# Side-chain changes in a nanobody against a thiaminase-2/PQQC domain-containing protein

The target, a thiaminase-2/PQQC domain-containing protein: MIDTFNRTGPLMEASSYPAWAQKLIQDCSESKRRVVEHELYQRMRDNTLSAKTMRHYLIGGWPVVEQFALYMAQNLTKTKFARHPGEDMARRWLMRNIRVELNHADYWVHWARAHGVSLEELQAQNVPPELHALSHWCWHTSSADSLIVAIAATNYAIEGATGEWSAVVCSTGVYAAAFPEEERKRAMKWLKMHAQYDDAHPWEALEIICTLAGMNPSKALQVELRQAVCKSYDYMYLFLESCMRLEKEKAPAVMRERQARVASEA

The starting nanobody, numbered sequentially along its chain: QVQLAESGGGLVQPGGSLRLSCSASGGTDDLTSMGWYRQAPGKQRELVASISFSPSGYTNYADSVKGRFTISRDNVEKRVYLEMNNLKPEDTAVYYCNALRRRKSYWGQGTQVTVSS

Computed backbone of the complex, before any changes:
């Protein structure tokens, strides 16, 4: 190990990390921005998404939510005690977060139920296959890529973006207000927990990544990290675009005319 | 950090028009969206209209105001306008300007709009 990384400032500040990591953040920033600031999340915030689109979102997102602890478990098997300080950090961090993540799946089930989506529907996954690309990518990188690349793609990229878009959805209180008061806390638990402004989890993952890579990682590793992080954002974007196509879909003209005539003849 | 200044509220008769204005200052480079939300007495805050500061500039309207209200933006001045036409008594509320920067929401103090004969 030639150049050991040690953080030079606060955990949640980019300037605390090596220049190559700051460049990684910058190079993927547009891909992240189009996820976090996506029209779908702004419509969710404002409670203007259709019930059909909300159902598809909740069902299609379930594989990633349910499997996230499993991605971390696969990455945990890539560590060896005392082989590298970054592996020791990852081992402790993954073990802690696997336990916490199991509770997060329960909170998604409650959110889905508040929109009339049952656990059976979440499990059945009756949604277009393009909504599964993100979970397939997560399985692939967790099973086939190195520890550093897989953590970057999942715990850093997806969890980080999720904290930010959850904050957008919660930002006005309008979405929460749509739930009956007695159900609101339970319905909002998943979102509120991820929307916490000071969520350190993605930054802890970045610190592990930098500890594993050191101050001067190879160009090949830097490219691999950038590609994996951006790919996670791009699959999230694909998911969102698919949901927005559904949101903007119109009923066939023949169906609309028939329904109107039946209503007027009753 | 972000500060919002609202203007344009008031009293108007049914069928009348008003124009609300809101300007943002103090760290506005990363604005995601701006918009108008309203709250009538005894009711919860609801969307009126929002507009994205992304290149697409997409707009989002509550069903109750579609076709009557128009939101627009001035990217240079970091300002949004709400043109309210054919006002109805049910539009009576305090209207709040909102700005989203990154993942944090900022609110104006609100301006009263009253529609009554």
């Amino acid at each position: 190990m030639i150049d050991t990384f040690n953080r030079t400032g606060p955990l949640m500040e980019a300037s605390s990390y090596p220049a190559w990591a700051q460049k990684l953040i910058q190079d993927c920033s547009e891909s992240k921005r189009r996820v976090v600031e996506h029209e779908l999340y702004q419509r969710m915030r404002d409670n203007t998404l259709s019930a059909k689109t909300m159902r598809h979102y909740l069902i299609g997102g379930w594989p990633v939510v349910e499997q996230f602890a499993l991605y971390m478990a696969q990455n945990l098997t890539k560590t060896k005690f005392a082989r590298h300080p970054g592996e020791d950090m990852a081992r402790r961090w993954l073990m802690r977060n696997i336990r916490v993540e199991l509770n997060h799946a329960d909170y998604w089930v409650h959110w889905a139920r508040a929109h009339g989506v049952s656990l059976e529907e979440l499990q059945a996954q009756n949604v277009p296959p393009e909504l599964h690309a993100l979970s397939h990518w997560c399985w692939h990188t967790s099973s086939a890529d190195s520890l550093i690349v897989a953590i970057a793609a999942t715990n850093y990229a997806i969890e980080g973006a999720t904290g930010e878009w959850s904050a957008v959805v919660c930002s006005t209180g309008v979405y929460a207000a749509a739930f009956p008061e007695e159900e609101r806390k339970r319905a909002m638990k998943w979102l509120k927990m991820h929307a916490q402004y000071d969520d350190a989890h993605p930054w802890e993952a970045l610190e592990i990544i930098c500890t594993l890579a050191g101050m001067n990682p190879s160009k090949a590793l830097q490219v691999e990290l950038r590609q994996a992080v951006c790919k996670s954002y791009d699959y999230m974007y694909l998911f969102l675009e698919s949901c927005m196509r559904l949101e903007k879909e119109k009923a066939p003209a023949v169906m609309r005319e028939r329904q109107a005539r039946v209503a007027s003849e009753a | 950090q972000v500060q919002l200044a609202e203007s344009g509220g008031g009293l108007v008769q049914p069928g009348g028009s008003l124009r609300l204005s809101c300007s943002a200052s103090g760290g506005t480079d990363d604005l995601t969206s701006m918009g108008w939300y309203r709250q009538a007495p005894g009711k919860q805050r609801e969307l009126v209209a929002s507009i994205s500061f992304s290149p697409s500039g997409y707009t989002n309207y509550a069903d109750s105001v579609k076709g009557r209200f128009t939101i627009s933006r001035d990217n240079v001045e970091k300002r949004v306008y709400l043109e309210m036409n054919n006002l109805k008594p049910e539009d009576t509320a305090v209207y709040y300007c909102n700005a989203l920067r990154r993942r944090k929401s900022y609110w104006g103090q609100g301006t009263q709009v009253t529609v009554s004969s």

All structures and effects described here come from a structure prediction model rather than from measurement, and real binding may differ.

## Arg103Thr

Arg103Thr, in the binder's CDR3, is predicted to boost binding greatly. The arginine lies against Glu164 and Ala167 on a target helix, whereas the threonine keeps the contact with Glu164 and reaches Val168 in place of Ala167. A short, branched side chain probably suits this surface because it can set a methyl group against the valine and has less flexibility to lose on binding. This variant becomes the current lead.

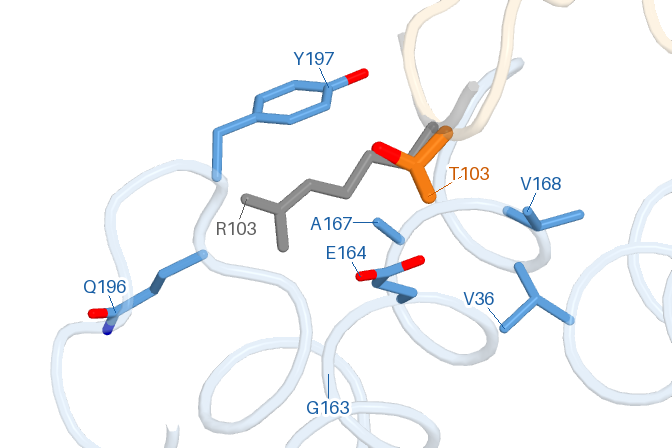
Arg103Thr near target Glu164, Ala167 and Val168, with the old side chain in gray, the new one in orange and the target's residues in blue. Here and below, any dashes link polar atoms that lie close in one sampled model; the discussion ignores those that don't recur across predictions.

## Leu100Phe and Ser105Met

With Leu100Phe and Ser105Met, both in CDR3, the nanobody is predicted to bind far worse. In the current lead, Leu100 rests on target Val168, while Ser105 sits against target Ser171 and hydrogen-bonds to its backbone. The variant cannot be placed reliably on the target, so its contacts are unknown. Both replacements are larger, and methionine lacks the serine hydroxyl, so crowding or a lost hydrogen bond could be responsible. The pair is discarded.

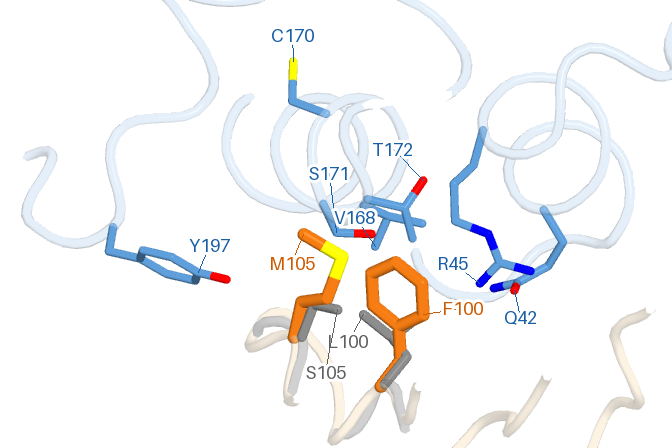
Leu100Phe and Ser105Met laid onto the earlier design's pose, near target Val168, Ser171 and Thr172.

## Thr59Met and Arg102Ser

Combining Thr59Met in CDR2 with Arg102Ser in CDR3 is predicted to be very harmful. The original residues only graze the target, Thr59 at Arg43 and Arg102 at Val168, and neither replacement holds a lasting contact. The binder also shifts its position, and its Tyr58 comes away from target Gln42. Lightly engaged residues may thus help to set the docking geometry, although the two changes cannot be separated here. Neither is kept.

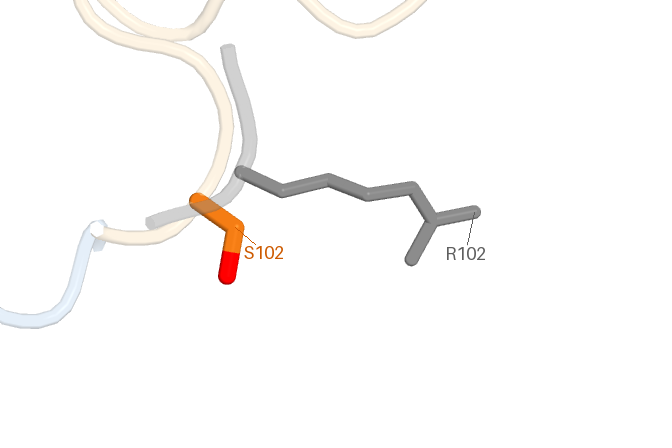
Arg102Ser, with the old binder laid onto the new pose and no target residue close enough to be drawn.

## Ser50Asn and Thr103Leu

Ser50Asn in CDR2, together with Thr103Leu in CDR3, is predicted to diminish binding. Ser50 hydrogen-bonds to target Asp46, but the longer asparagine merely brushes Asp46 and Arg45, and the bond from binder Ser33 to Arg45 disappears as well. Leu103 still touches target Glu164 but gives up Val168, despite being more hydrophobic than threonine. Either site could account for the decline, and the current lead retains Ser50 and Thr103.

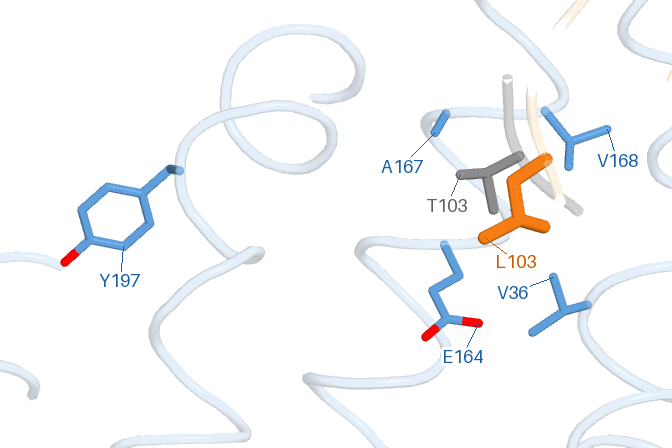
Thr103Leu beside target Glu164, Ala167 and Val168.

## Asn98Asp and Ser105Tyr

The variant carrying Asn98Asp and Ser105Tyr in CDR3 is predicted to bind much worse, and it has no dependable docked arrangement. In the current lead, Asn98 lightly touches Thr172 in a target loop, next to the Ser171 that binder Ser105 engages. Aspartate brings a negative charge to this edge of the interface, and tyrosine puts a large ring where a small side chain approaches the target backbone. Either might be poorly accommodated, and both are dropped.

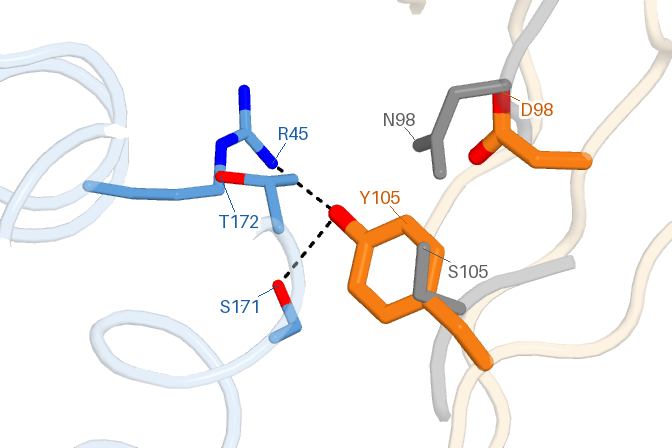
Ser105Tyr and Asn98Asp near target Arg45, Ser171 and Thr172.

## Leu100Phe

On its own, Leu100Phe is predicted to diminish binding sharply. The phenylalanine preserves the leucine's contact with target Val168 and extends to Ser171. Elsewhere, however, binder Ser33 loses its hydrogen bond to Arg45, and binder Tyr58 no longer rests on Gln42. The rigid ring appears to gain local contact at the expense of the fit of CDR1 and CDR2. This change could by itself explain the earlier result with Ser105Met, and leucine stays.

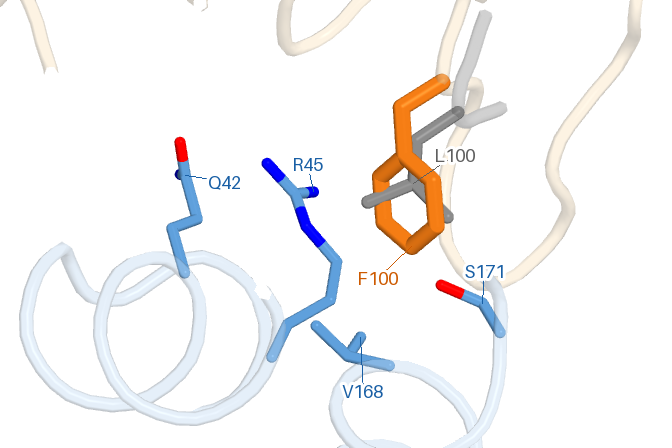
Leu100Phe among target Gln42, Arg45, Val168 and Ser171.

## Arg102Tyr

Arg102Tyr is predicted to be strongly harmful. The arginine's glancing contact with target Val168 gives way to no stable contact at all, and the binder settles in a different position. It loses the hydrogen bonds from Ser33 to target Arg45 and from Ser50 to target Asp46, along with the contact between Tyr58 and target Gln42.

So light a contact does not explain so large an effect. Since the variant containing Arg102Ser also moves, the positive charge or the long, flexible chain may support the loop's shape or its approach to the target. Arginine is retained.

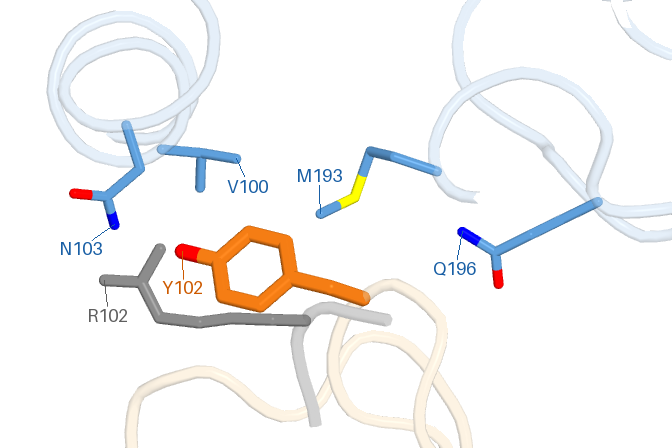
Arg102Tyr, with the old binder laid onto the new pose, near target Val100, Asn103, Met193 and Gln196.

## Lys104Met and Ser105Tyr

Pairing Lys104Met with Ser105Tyr in CDR3 is predicted to diminish binding severely. Lys104 has no persistent contact with the target, whereas Ser105 lies against Ser171 and bonds to its backbone. The variant's position on the target is too uncertain for new contacts to be read. The recurrence of this result with Tyr105 casts suspicion on the ring, though removing the lysine's charge may also matter. The current lead is unchanged.

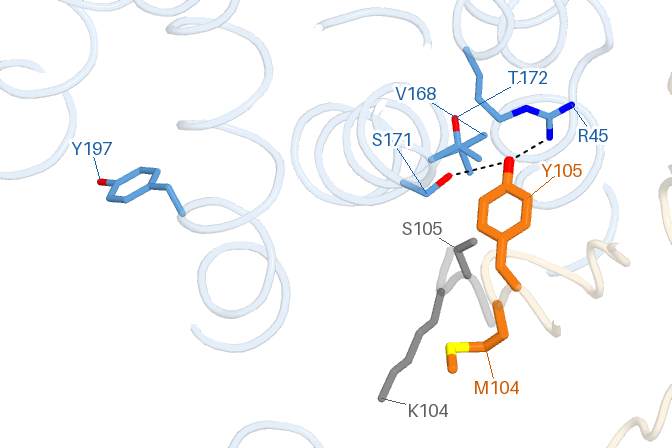
Ser105Tyr and Lys104Met near target Val168, Ser171 and Thr172.

## Ser33Leu and Leu100Asn

A nanobody with Ser33Leu in CDR1 and Leu100Asn in CDR3 is predicted to bind far worse, and no trustworthy complex emerges. In the current lead, Ser33 hydrogen-bonds to target Gln42 and Arg45, which a leucine side chain cannot do. Asparagine, conversely, offers a polar amide to the hydrophobic Val168 that Leu100 covers. Each change plausibly mismatches its partner, but their shares of the loss are unknown, and neither is carried forward.

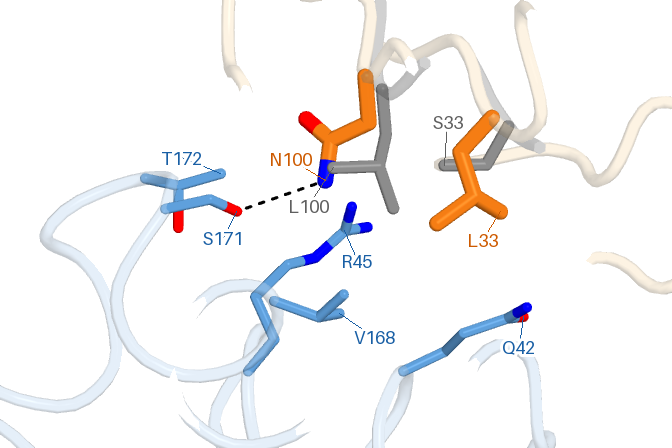
Leu100Asn and Ser33Leu near target Gln42, Arg45 and Val168.

## Tyr58Gly

Tyr58Gly, in CDR2, is predicted to be harmless, leaving binding about where it was. The tyrosine lies across Glu39 and Gln42 of a target helix. Glycine gives up those contacts, and binder Asn60 also loses its hydrogen bond to target Arg43. The contacts do not explain why these losses cost so little, but the tyrosine seems to be dispensable. With no gain, the current lead stands.

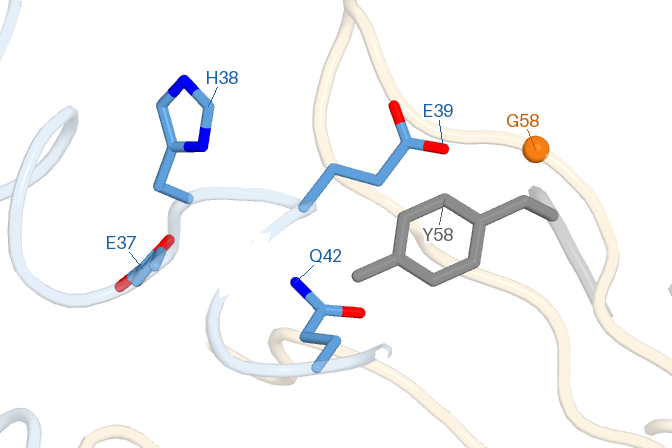
Tyr58Gly beside target Glu39 and Gln42.

## Asp29Ser and Tyr58Phe

Together, Asp29Ser in CDR1 and Tyr58Phe in CDR2 are predicted to be helpful. Position 29 makes no lasting target contact with either side chain, and Phe58 lies on target Glu39 and Gln42 just as the tyrosine does. The contacts therefore leave the gain unexplained. Removing a negative charge might ease the approach to a site rich in acidic residues, or the ring might sit more comfortably without its hydroxyl. Neither change can be credited alone, and both enter the current lead.

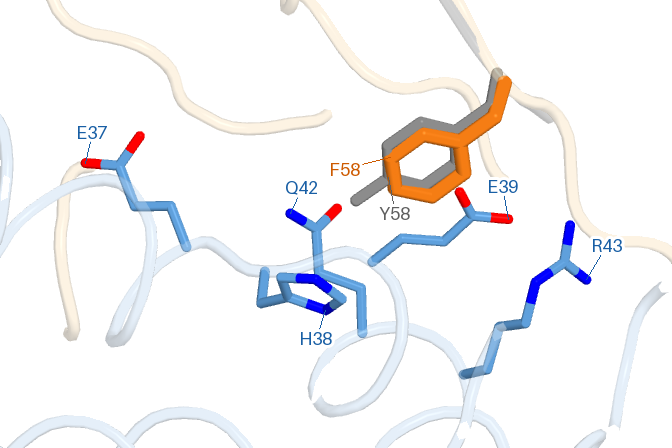
Tyr58Phe beside target Glu39, Gln42 and Arg43.

## Ser52Phe and Ser105Tyr

Ser52Phe in CDR2, combined with Ser105Tyr in CDR3, is predicted to be highly harmful. In the current lead, Ser52 just reaches target Gln42 and Ser105 rests against target Ser171. With aromatic rings at both positions, the binder finds no convincing placement, possibly for lack of room. Tyr105 has now given this result with different partners, which suggests a common cause without isolating it. Both serines remain.

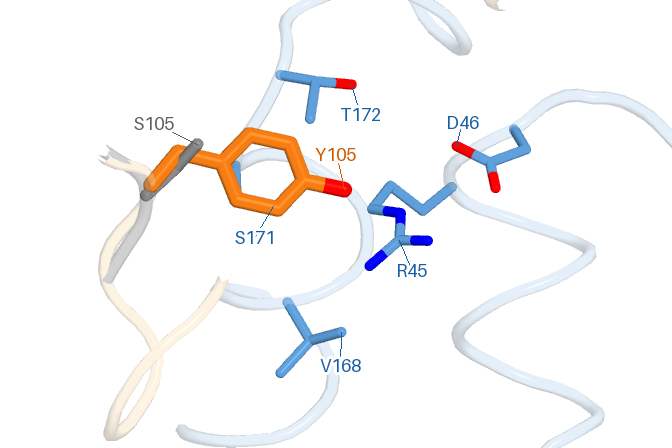
Ser105Tyr laid onto the earlier design's pose, near target Val168, Ser171 and Thr172.

## Phe58Val

With Phe58Val, the nanobody is predicted to bind worse. Valine keeps the contact with target Glu39 but not with Gln42, and binder Asn60 loses its hydrogen bond to Arg43. Gains in CDR3, where Thr103 reaches target Ala167 and Ser105 bonds to the backbone of Ser171, do not compensate. Because glycine is tolerated in place of tyrosine, lost bulk is an incomplete explanation. Phenylalanine may offer a benefit that tyrosine does not, or the branched valine may fit awkwardly. Phe58 is kept.

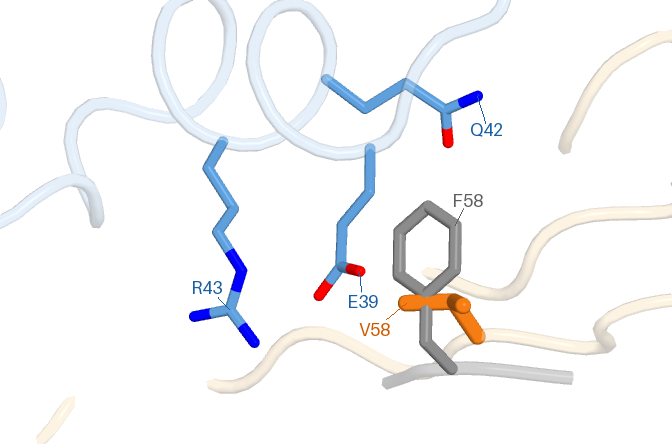
Phe58Val near target Glu39, Gln42 and Arg43.

## Arg102Lys

Arg102Lys is predicted to be harmless, with essentially unchanged binding. In the current lead the arginine skims target Glu37 and Val168, while the lysine skims only Val168. Nearby, binder Thr103 gains contact with Ala167, and Ser105 hydrogen-bonds to both the backbone and the side chain of Ser171. Unlike serine and tyrosine, lysine preserves a long, positively charged side chain, which supports the inference that this character matters here. It brings no advantage, so Arg102 stays.

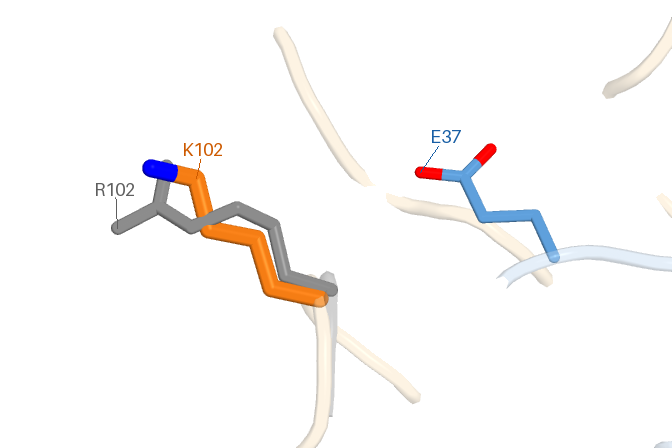
Arg102Lys near target Glu37.

## The final design

The best design overall carries Asp29Ser, Tyr58Phe and Arg103Thr. It is predicted to bind far better than the starting nanobody, and its interface is modelled with confidence.

Its sequence: QVQLAESGGGLVQPGGSLRLSCSASGGTSDLTSMGWYRQAPGKQRELVASISFSPSGFTNYADSVKGRFTISRDNVEKRVYLEMNNLKPEDTAVYYCNALRRTKSYWGQGTQVTVSS

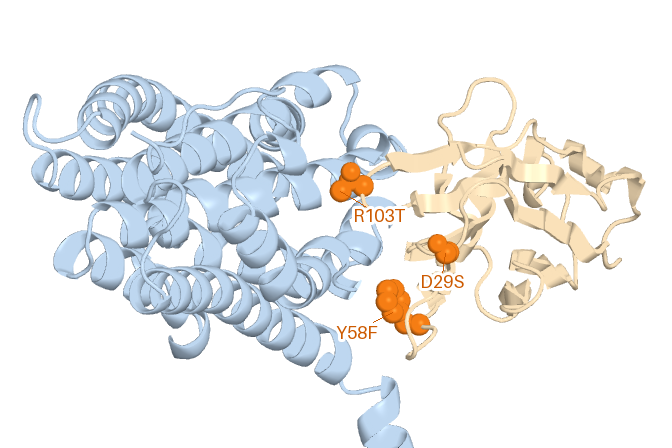
The whole final complex, with the target in pale blue, the binder in pale orange and the side chains that differ from the start as orange spheres.

## What the target wants from a binder

Along the target stretch from Glu37 to Thr48, the predictions favor polar partners that supply hydrogen bonds. Binder Ser33 bonds to Arg45, Ser50 and Tyr37 to Asp46, Asn60 to Arg43, Asp46 and Thr48, and the backbone of Thr59 to Arg43. Around these, binder Thr32 meets Glu37 and Leu47 meets Asp46. Phenylalanine at binder position 58, lying over Glu39 and Gln42, is favored in company with Ser29, although a ring is not indispensable there.

Along the target stretch from Glu164 to Ala177, the predictions favor side chains of modest size in CDR3: Thr103 against Glu164 and Val168, the aliphatic Leu100 on Val168, and the small Ser105 beside Ser171. Position 102 prefers arginine or lysine despite its scant contact. The binder's framework completes this surface, with Tyr37 on Thr172 and Val174, Trp107 on Thr172 and Gln44 on Ala177, though none of these is varied here.

The clearest choices to avoid are phenylalanine at 100, tyrosine at 102, valine at 58 and a return to arginine at 103. Larger replacements for the serines at 33, 50, 52 and 105 also appear disfavored, on the weaker evidence of paired changes. Overall, the predictions favor a close fit in CDR3 that preserves the hydrogen bonds around target Arg45 and Asp46.